The binder covered a mostly helical patch on the ferric uptake regulation protein of Pseudomonadota, where tyrosines and prolines form a nonpolar surface bordered by charged side chains.

Target sequence: MPKTNVITPFKKASHAHQQCSDAALSVAEDTCNSRGVRLTKLRRRVLELVWSSHEPVKAYDILDILRDEHSGSAPPTVYRALEFLQEEGMVHKIESLNAYVGCGAPDHNYASQFLICQSCGAVAEMNDTEIRNLIANKAAGMGFKIDKEIIEVKGICSQCSDKPG

Starting minibinder, 88 residues: GVSLEEILEYFDWLFRYIDEFQPEEFRRMLREVDRFLRRHLRRYYRDFEEIRREFERLVRRGASRDELRRFLRRRFRELLRRIRRDHQ

Predicted complex (target, then binder):
Amino acid sequence: MPKTNVITPFKKASHAHQQCSDAALSVAEDTCNSRGVRLTKLRRRVLELVWSSHEPVKAYDILDILRDEHSGSAPPTVYRALEFLQEEGMVHKIESLNAYVGCGAPDHNYASQFLICQSCGAVAEMNDTEIRNLIANKAAGMGFKIDKEIIEVKGICSQCSDKPG
Amino acid sequence: GVSLEEILEYFDWLFRYIDEFQPEEFRRMLREVDRFLRRHLRRYYRDFEEIRREFERLVRRGASRDELRRFLRRRFRELLRRIRRDHQ
């Protein structure tokens, strides 16, 4: 069976989030430099906050943290930073949760598929071409032109399903 | 002081937010608007308090998501027009 294109697997709570955040920030800095866009101090901090959590992060949670650091922060500031990061492929919005996760592969052009654990809130990111092609082929057979594709699947992760009741 | 440009940017965010979010998120949004007005635009706080009270009445009456969204958009447009007029 071909390997699924898992980009960000489910992570344990004991996962070293600082190492993942540091790696993601380094990639983001290199990517922004190569694209000629600015990863401002605020944009960098927002990305760091998104990667620091094993759960999807809501914009208002980011705002609360930034206000403890910079008392003048307001919702437009955070939303503009998230829009930039999403546009540059550094974060994904999980539409059903109205929350954000870090993007494990910032340079791909394809919509990702997300598995969402309803027990612990963990999210895994996949970029499976077989799933994408199947949807595209079925849509084409119906004469449907796909504009936006959002694939979010809710369930229970292995960590939560292994726990006795 | 807050500039007219900053006010317009805040309201641009607010209108996008009203269009995108669920009714349960509207109360957090209203708390953020309360904070912004108290900090920067105190003279309009009474107008906002009336908007908030009317919103809560609509929620208690079972107003739909679309009714709540239309109400907020209309009232905040009215508030913004007054603010723009006063800043000229």
């Amino acid at each position: 069976m071909p390997k699924t294109n898992v980009i960000t697997p489910f992570k344990k709570a004991s996962h070293a989030h600082q190492q993942c955040s540091d790696a993601a920030l380094s990639v983001a800095e290199d990517t922004c430099n190569s694209r000629g866009v600015r990863l401002t101090k605020l944009r960098r901090r927002v990305l760091e906050l998104v990667w620091s959590s094993h759960e999807p992060v809501k914009a208002y949670d980011i705002l609360d943290i930034l206000r403890d650091e910079h008392s003048g922060s307001a919702p437009p500031t955070v939303y503009r930073a998230l829009e930039f990061l999403q546009e540059e492929g550094m974060v994904h919005k999980i539409e059903s949760l109205n929350a954000y996760v870090g993007c494990g592969a910032p340079d791909h052009n394809y919509a990702s598929q997300f598995l969402i654990c309803q027990s612990c809130g963990a999210v895994a990111e996949m970029n499976d071409t077989e799933i994408r092609n199947l949807i595209a082929n079925k849509a084409a057979g119906m004469g449907f032109k796909i504009d936006k594709e959002i694939i979010e699947v809710k369930g229970i992760c292995s960590q939560c399903s292994d726990k006795p009741g | 002081g807050v500039s007219l440009e900053e006010i317009l940017e805040y309201f641009d965010w607010l209108f996008r937010y009203i269009d995108e979010f669920q009714p349960e998120e509207f109360r957090r949004m209203l708390r953020e608007v309360d904070r912004f007005l108290r900090r920067h635009l105190r003279r309009y706080y009474r107008d906002f308090e009336e908007i908030r009270r009317e919103f809560e009445r609509l929620v208690r009456r079972g107003a739909s998501r679309d009714e709540l969204r239309r109400f907020l958009r209309r009232r905040f447009r009215e508030l913004l027009r007054r603010i723009r007029r006063d800043h000229q």

All structures and outcomes here were computed, with each verdict resting on a predicted interface and none on an experiment.

From the binder's first helix and the following loop, Tyr10, Trp13, Tyr17 and Phe21 together covered target Tyr60, Pro75, Pro76 and Tyr79. Binder Arg16 and Glu20 formed salt bridges with target Glu83 and Lys93, respectively. From the second helix, Glu25 hydrogen-bonded to target Asn98, Arg28 paired with target Asp64, and Glu32 paired with target Arg67. Every replacement below was made in the binder.

## Round 1: Glu32, Arg39 and Val59

Changing Glu32 to Ala, Arg39 to Glu and Val59 to Ala made the design rank far worse than the start. Glu32 had lain against target Tyr60 and Pro75 while pairing with Arg67, and Arg39 had hydrogen-bonded to the backbone of target Ser71. Val59, in the third helix, had no consistent target contact. The variant could not be placed reliably, and this round alone could not apportion the blame.

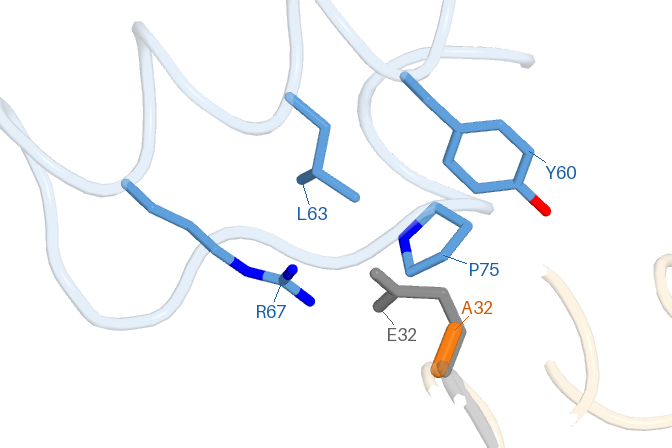
Glu32 to Ala, overlaid on the earlier pose, with the old side chain gray, the new one orange, and target Tyr60, Leu63, Arg67 and Pro75 blue. Each close-up shows one of several predicted models, with close polar atoms joined by dashes; the text counts only contacts that most of the models share.

## Round 2: Phe26, Glu49 and Asp66

Phe26 to Leu, Glu49 to Leu and Asp66 to Glu together came out ahead in the prediction and were carried forward. These positions, in the second, third and fourth helices, had no persistent contact with the target before or after. An effect on the binder's own fold is conceivable, but the contacts did not explain the gain.

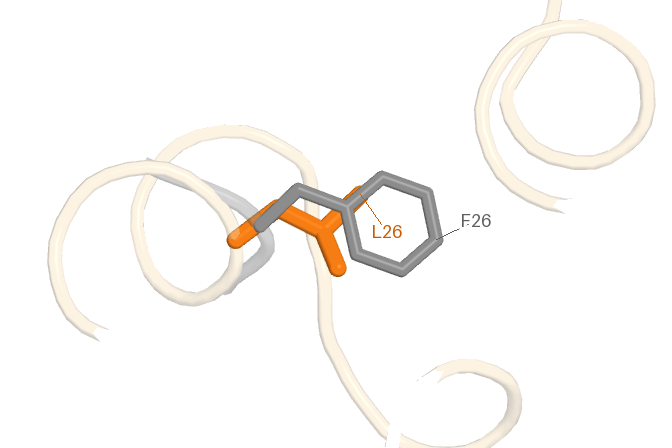
Phe26 to Leu, with no target residue near enough to draw.

## Round 3: Tyr10 and Arg16

With Tyr10 to Asp and Arg16 to Val, predicted affinity was far lower than for the best design so far. The tyrosine had rested on target Pro76 and the arginine had paired with target Glu83; afterwards, no dependable binding arrangement emerged. Aspartate is a poor partner for a proline ring and valine cannot form a salt bridge, so either could have contributed.

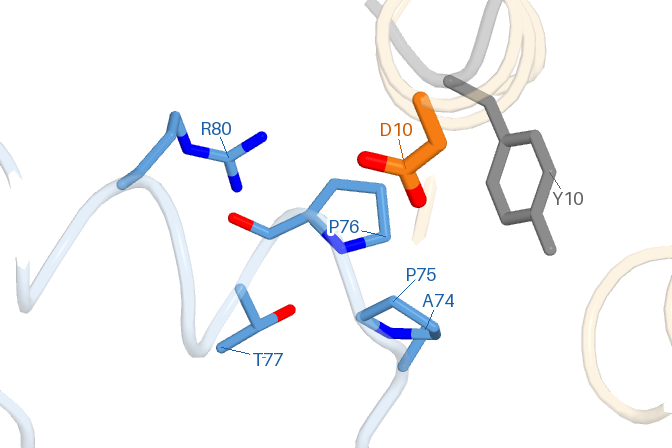
Tyr10 to Asp, overlaid on the earlier pose, near target Pro75, Pro76 and Arg80.

## Round 4: Pro23 and Tyr44

The pair Pro23 to Arg and Tyr44 to His was predicted to be advantageous, and both were kept. Neither position engaged the target consistently in either form. Elsewhere, binder Phe21 regained the contact with target Tyr79 seen at the start. Removing a proline at the beginning of the second helix may have let the neighbouring loop settle, although the third-helix replacement was never tested separately.

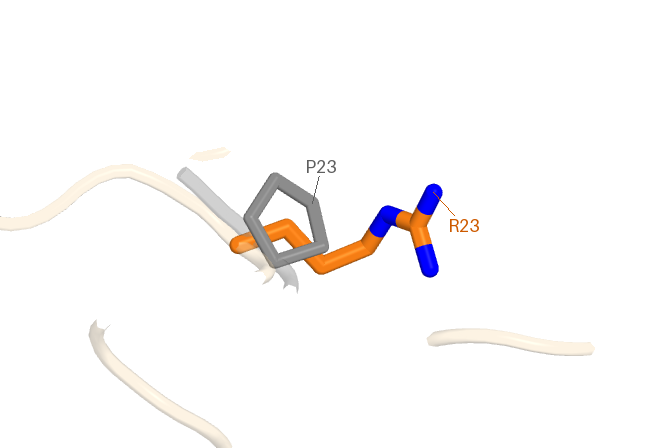
Pro23 to Arg, with no target residue within drawing distance.

## Round 5: Leu72 and Arg77

Predicted affinity decreased sharply with Leu72 to Ser and Arg77 to Glu. These fourth-helix positions had no regular target contact before or after, yet the interface shifted. Binder Phe21 left target Tyr60 and Tyr79, and binder Tyr17 lost its hydrogen bond to target Glu83, while Tyr17 and Glu32 gained contact with target Tyr60. A polar serine in place of leucine, or the charge reversal, may have disturbed the bundle supporting the binding face.

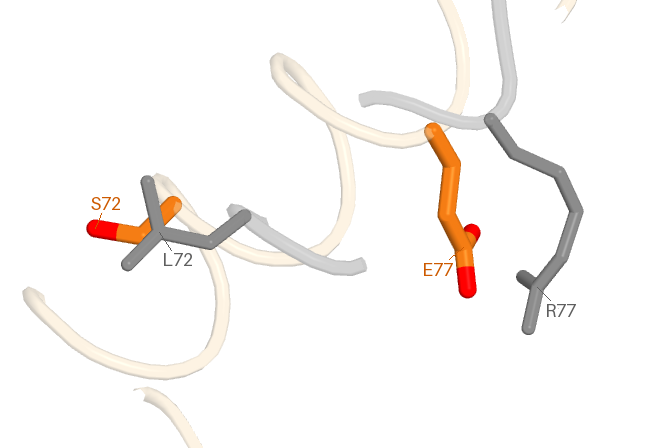
Leu72 to Ser and Arg77 to Glu, with no target residue close enough to show.

## Round 6: Arg28

On its own, Arg28 to Thr ranked far worse. Arginine had lain against target Tyr60 and reached Asp64, despite the nearby positive charge of target Arg67. Threonine still touched Tyr60, as binder Glu32 now did too, but the salt bridge was gone. Reaching Asp64 therefore seemed to matter more than relieving the repulsion.

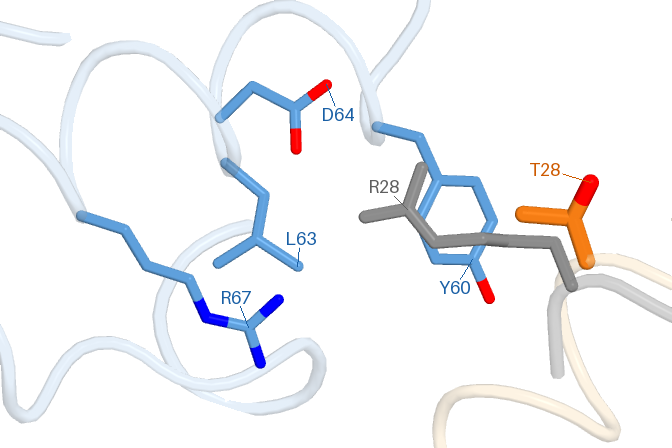
Arg28 to Thr beside target Tyr60, Leu63, Asp64 and Arg67.

## Round 7: Phe21

The loop replacement Phe21 to Val was predicted to be very damaging. The phenyl ring had spanned target Tyr60 and Tyr79, whereas valine only grazed target Asn98. Binder Tyr17 also lost its hydrogen bond to target Glu83, and new contacts from Tyr17 and Glu32 to target Tyr60 did not compensate. Valine was probably too short to cover the tyrosines.

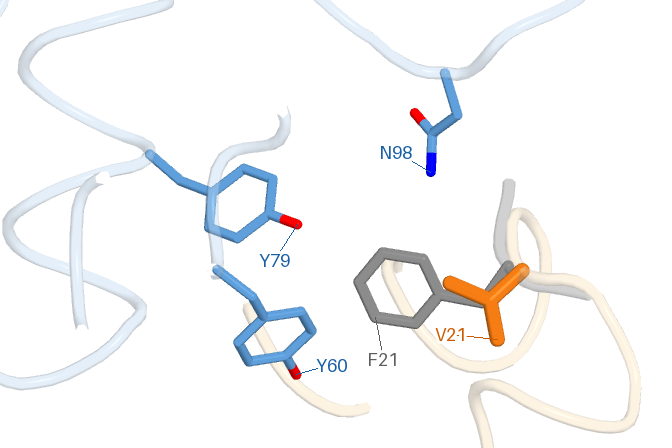
Phe21 to Val with target Tyr60, Tyr79 and Asn98.

## Round 8: Tyr17 and Phe21

A variant carrying Tyr17 to Leu and Phe21 to Leu came out far behind in the prediction. Tyr17 had leaned on target Tyr79 and hydrogen-bonded to Glu83, while Phe21 had covered both target tyrosines. With the leucines, the binder's placement became uncertain. Hydrophobicity alone was apparently insufficient at one or both positions, perhaps because leucine has neither a flat ring nor a hydroxyl.

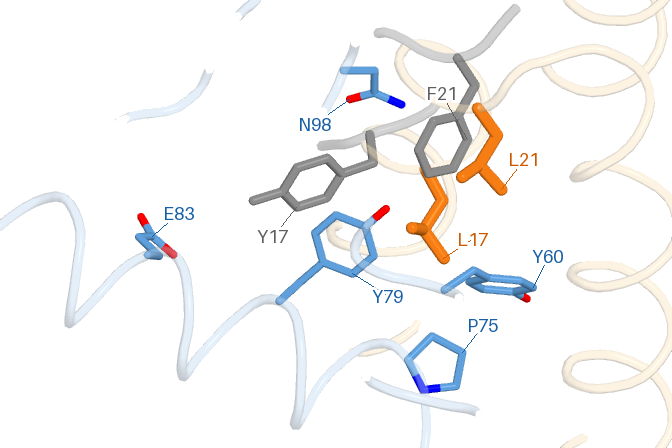
Tyr17 to Leu and Phe21 to Leu near target Tyr60, Tyr79 and Glu83.

## Round 9: Glu32

Tested alone, Glu32 to Ala gave a much lower predicted affinity. Glutamate had paired with target Arg67 and touched Pro75, and without it the prediction found no convincing complex. Its charge may have been especially useful because binder Arg28 and Arg35 both sat near that target arginine. This replacement could have sufficed to explain round 1.

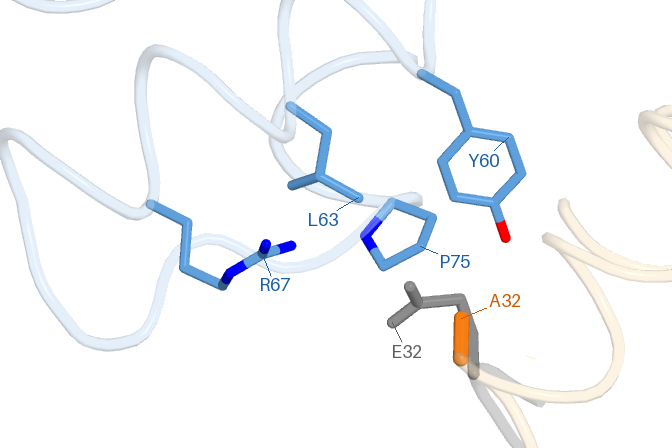
Glu32 to Ala facing target Tyr60, Leu63, Arg67 and Pro75.

## Round 10: Trp13, Arg16 and Arg28

Combining Trp13 to Val, Arg16 to His and Arg28 to Trp produced a design that ranked far worse. Trp13 had stretched across target Pro75, Pro76 and Tyr79, and the arginines had paired with target Glu83 and Asp64. The new complex was too uncertain to interpret. Losing the broad indole surface and losing the positive charges were both plausible causes.

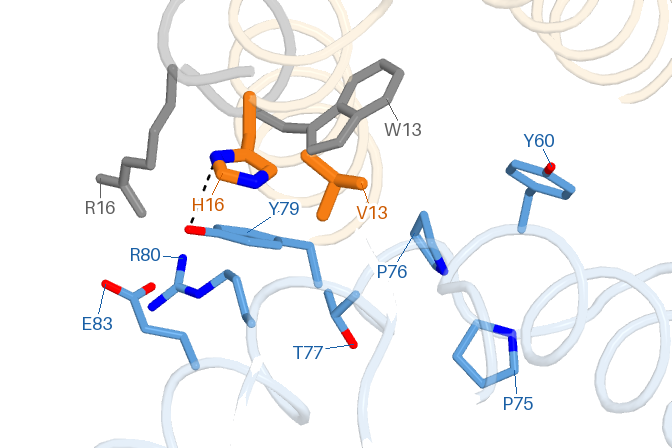
Trp13 to Val and Arg16 to His near target Pro75, Pro76, Tyr79 and Glu83.

## Round 11: Tyr10, Arg16 and Arg35

Tyr10 to Arg, Arg16 to Pro and Arg35 to Phe were jointly predicted to be severely damaging. The original residues had met target Pro76, Glu83 and Arg67, respectively, but the variant had no trustworthy position on the target. Proline removes the charge and tends to break helices, and arginine may suit Pro76 less than a ring does. Any benefit from removing the like charge near Arg67 was hidden.

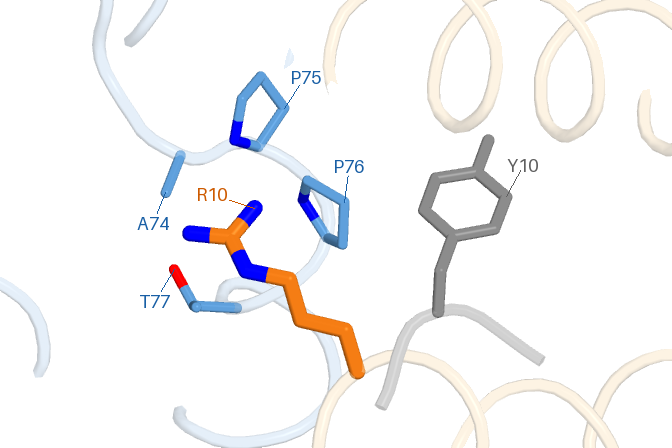
Tyr10 to Arg beside target Ala74, Pro75, Pro76 and Thr77.

## Round 12: Tyr17 and Arg28

Predicted affinity decreased with Tyr17 to Ile and Arg28 to Tyr. Isoleucine still touched target Tyr79 but could not hydrogen-bond to Glu83. The new Tyr28 lay against target Tyr60 and Leu63, exchanging the salt bridge for hydrogen bonds to Asp64 and Arg67.

Around them, binder Phe21 lost both target tyrosines, Tyr10 gained target Pro75, Gln22 gained target Asn98, and Glu24 took over from Glu25 as the partner of target Lys58. The setback was smaller than with Thr28, possibly because tyrosine still reached Asp64, though the paired replacement left that uncertain.

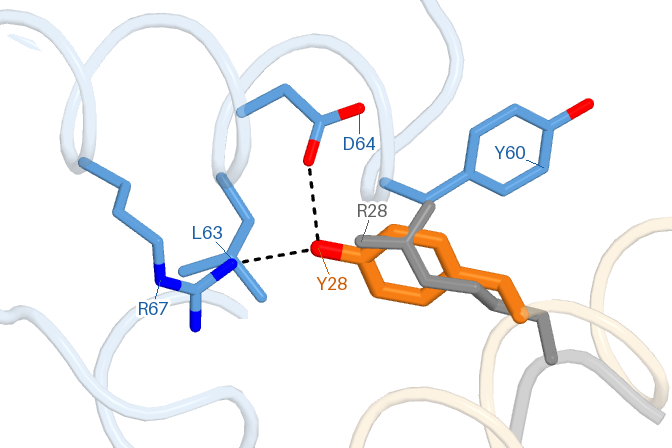
Arg28 to Tyr among target Tyr60, Leu63, Asp64 and Arg67.

## Round 13: Glu25, Arg28 and Met29

The second-helix replacements Glu25 to Ser, Arg28 to Asn and Met29 to Phe fell far behind in the prediction. Glu25 had engaged target Lys58 and Asn98, Arg28 had met target Tyr60 and Asp64, and Met29 had only brushed Tyr60. No reliable arrangement remained. The short, neutral residues could not preserve the salt bridges, and the bulkier phenylalanine may have added crowding.

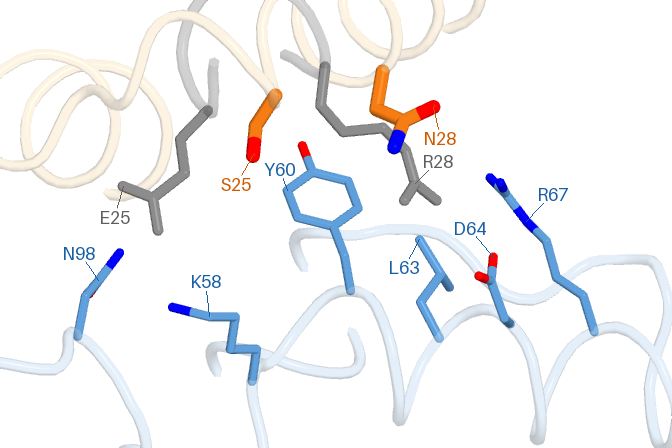
Arg28 to Asn and Glu25 to Ser near target Lys58, Tyr60, Asp64 and Asn98.

## Round 14: Glu32, Arg52 and Arg82

When Glu32 to Ala was combined with Arg52 to Tyr and Arg82 to Lys, the design ranked far worse. Neither arginine, in the third and fourth helices, had made lasting target contact, and the variant's placement was doubtful. Given round 9, losing the glutamate opposite target Arg67 was the simplest explanation.

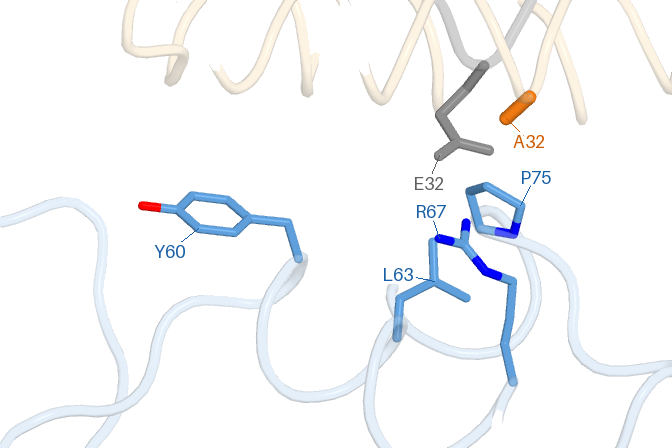
Glu32 to Ala with target Tyr60, Leu63, Arg67 and Pro75.

## Round 15: Glu20

Predicted affinity increased with Glu20 to Thr, which became part of the best design so far. At the end of the first helix, a salt bridge to target Lys93 gave way to a backbone hydrogen bond with target Asn98. An exposed ion pair can be worth little, and the shorter residue may have allowed a closer fit against the target's strand.

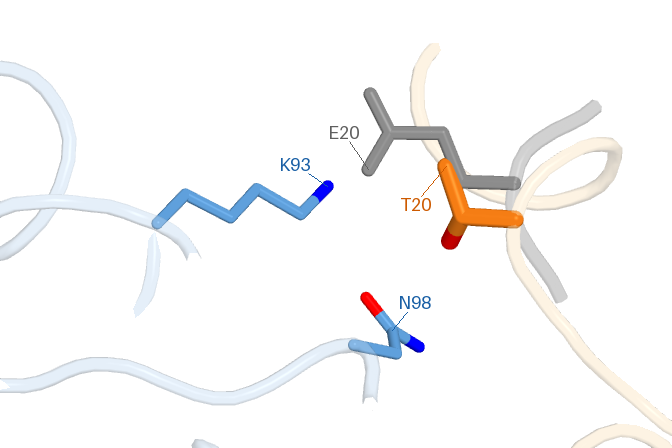
Glu20 to Thr beside target Lys93 and Asn98.

## Round 16: Val59

By itself, Val59 to Ala was predicted to be tolerated, ranking about level with the best design so far, and was not adopted. Neither side chain made sustained contact with the target. This supported the inference that it had contributed little to the loss in round 1.

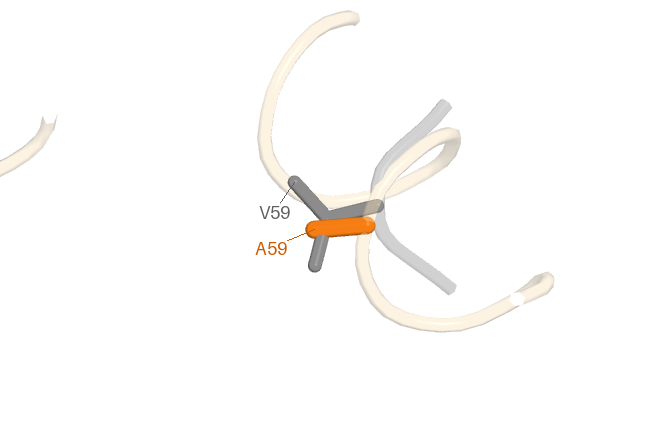
Val59 to Ala, with no target residue near enough to appear.

## What the predictions favor

The best design overall came from round 15 and ranked far better than the start. It carried Glu20 to Thr, Pro23 to Arg, Phe26 to Leu, Tyr44 to His, Glu49 to Leu and Asp66 to Glu. Its interface was confidently predicted and also included a salt bridge from binder Glu9 to target Arg80.

Final sequence: GVSLEEILEYFDWLFRYIDTFQREELRRMLREVDRFLRRHLRRHYRDFLEIRREFERLVRRGASREELRRFLRRRFRELLRRIRRDHQ

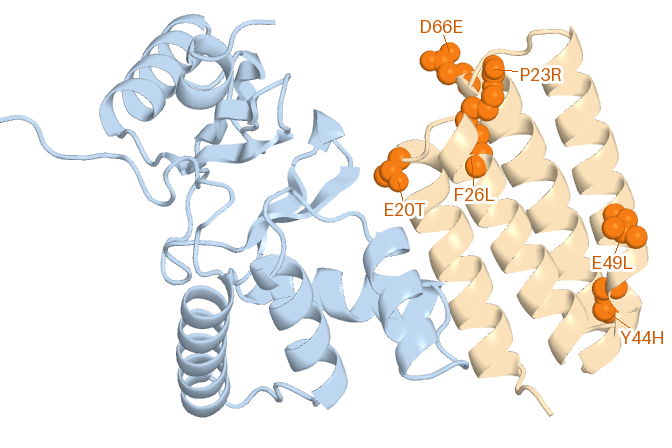
The final complex, with the target pale blue, the binder pale orange and side chains that differ from the start as orange spheres.

The predictions favor aromatic side chains over target Tyr60, Pro75, Pro76 and Tyr79. The evidence is most direct for binder Phe21, since Tyr10, Trp13 and Tyr17 were only replaced alongside other residues.

Around that centre, they favor long, complementary charged side chains, above all binder Arg28 for target Asp64 and binder Glu32 for target Arg67. Binder Arg16 opposite Glu83 and Glu25 opposite Lys58 also look worth keeping, on less direct evidence. Position 20 is an exception, where threonine with a backbone hydrogen bond is preferred to a salt bridge.

The predictions argue against shrinking the aromatics or putting short, neutral residues at positions 28 and 32. Replacements away from the interface also need care, because they moved predicted affinity in both directions.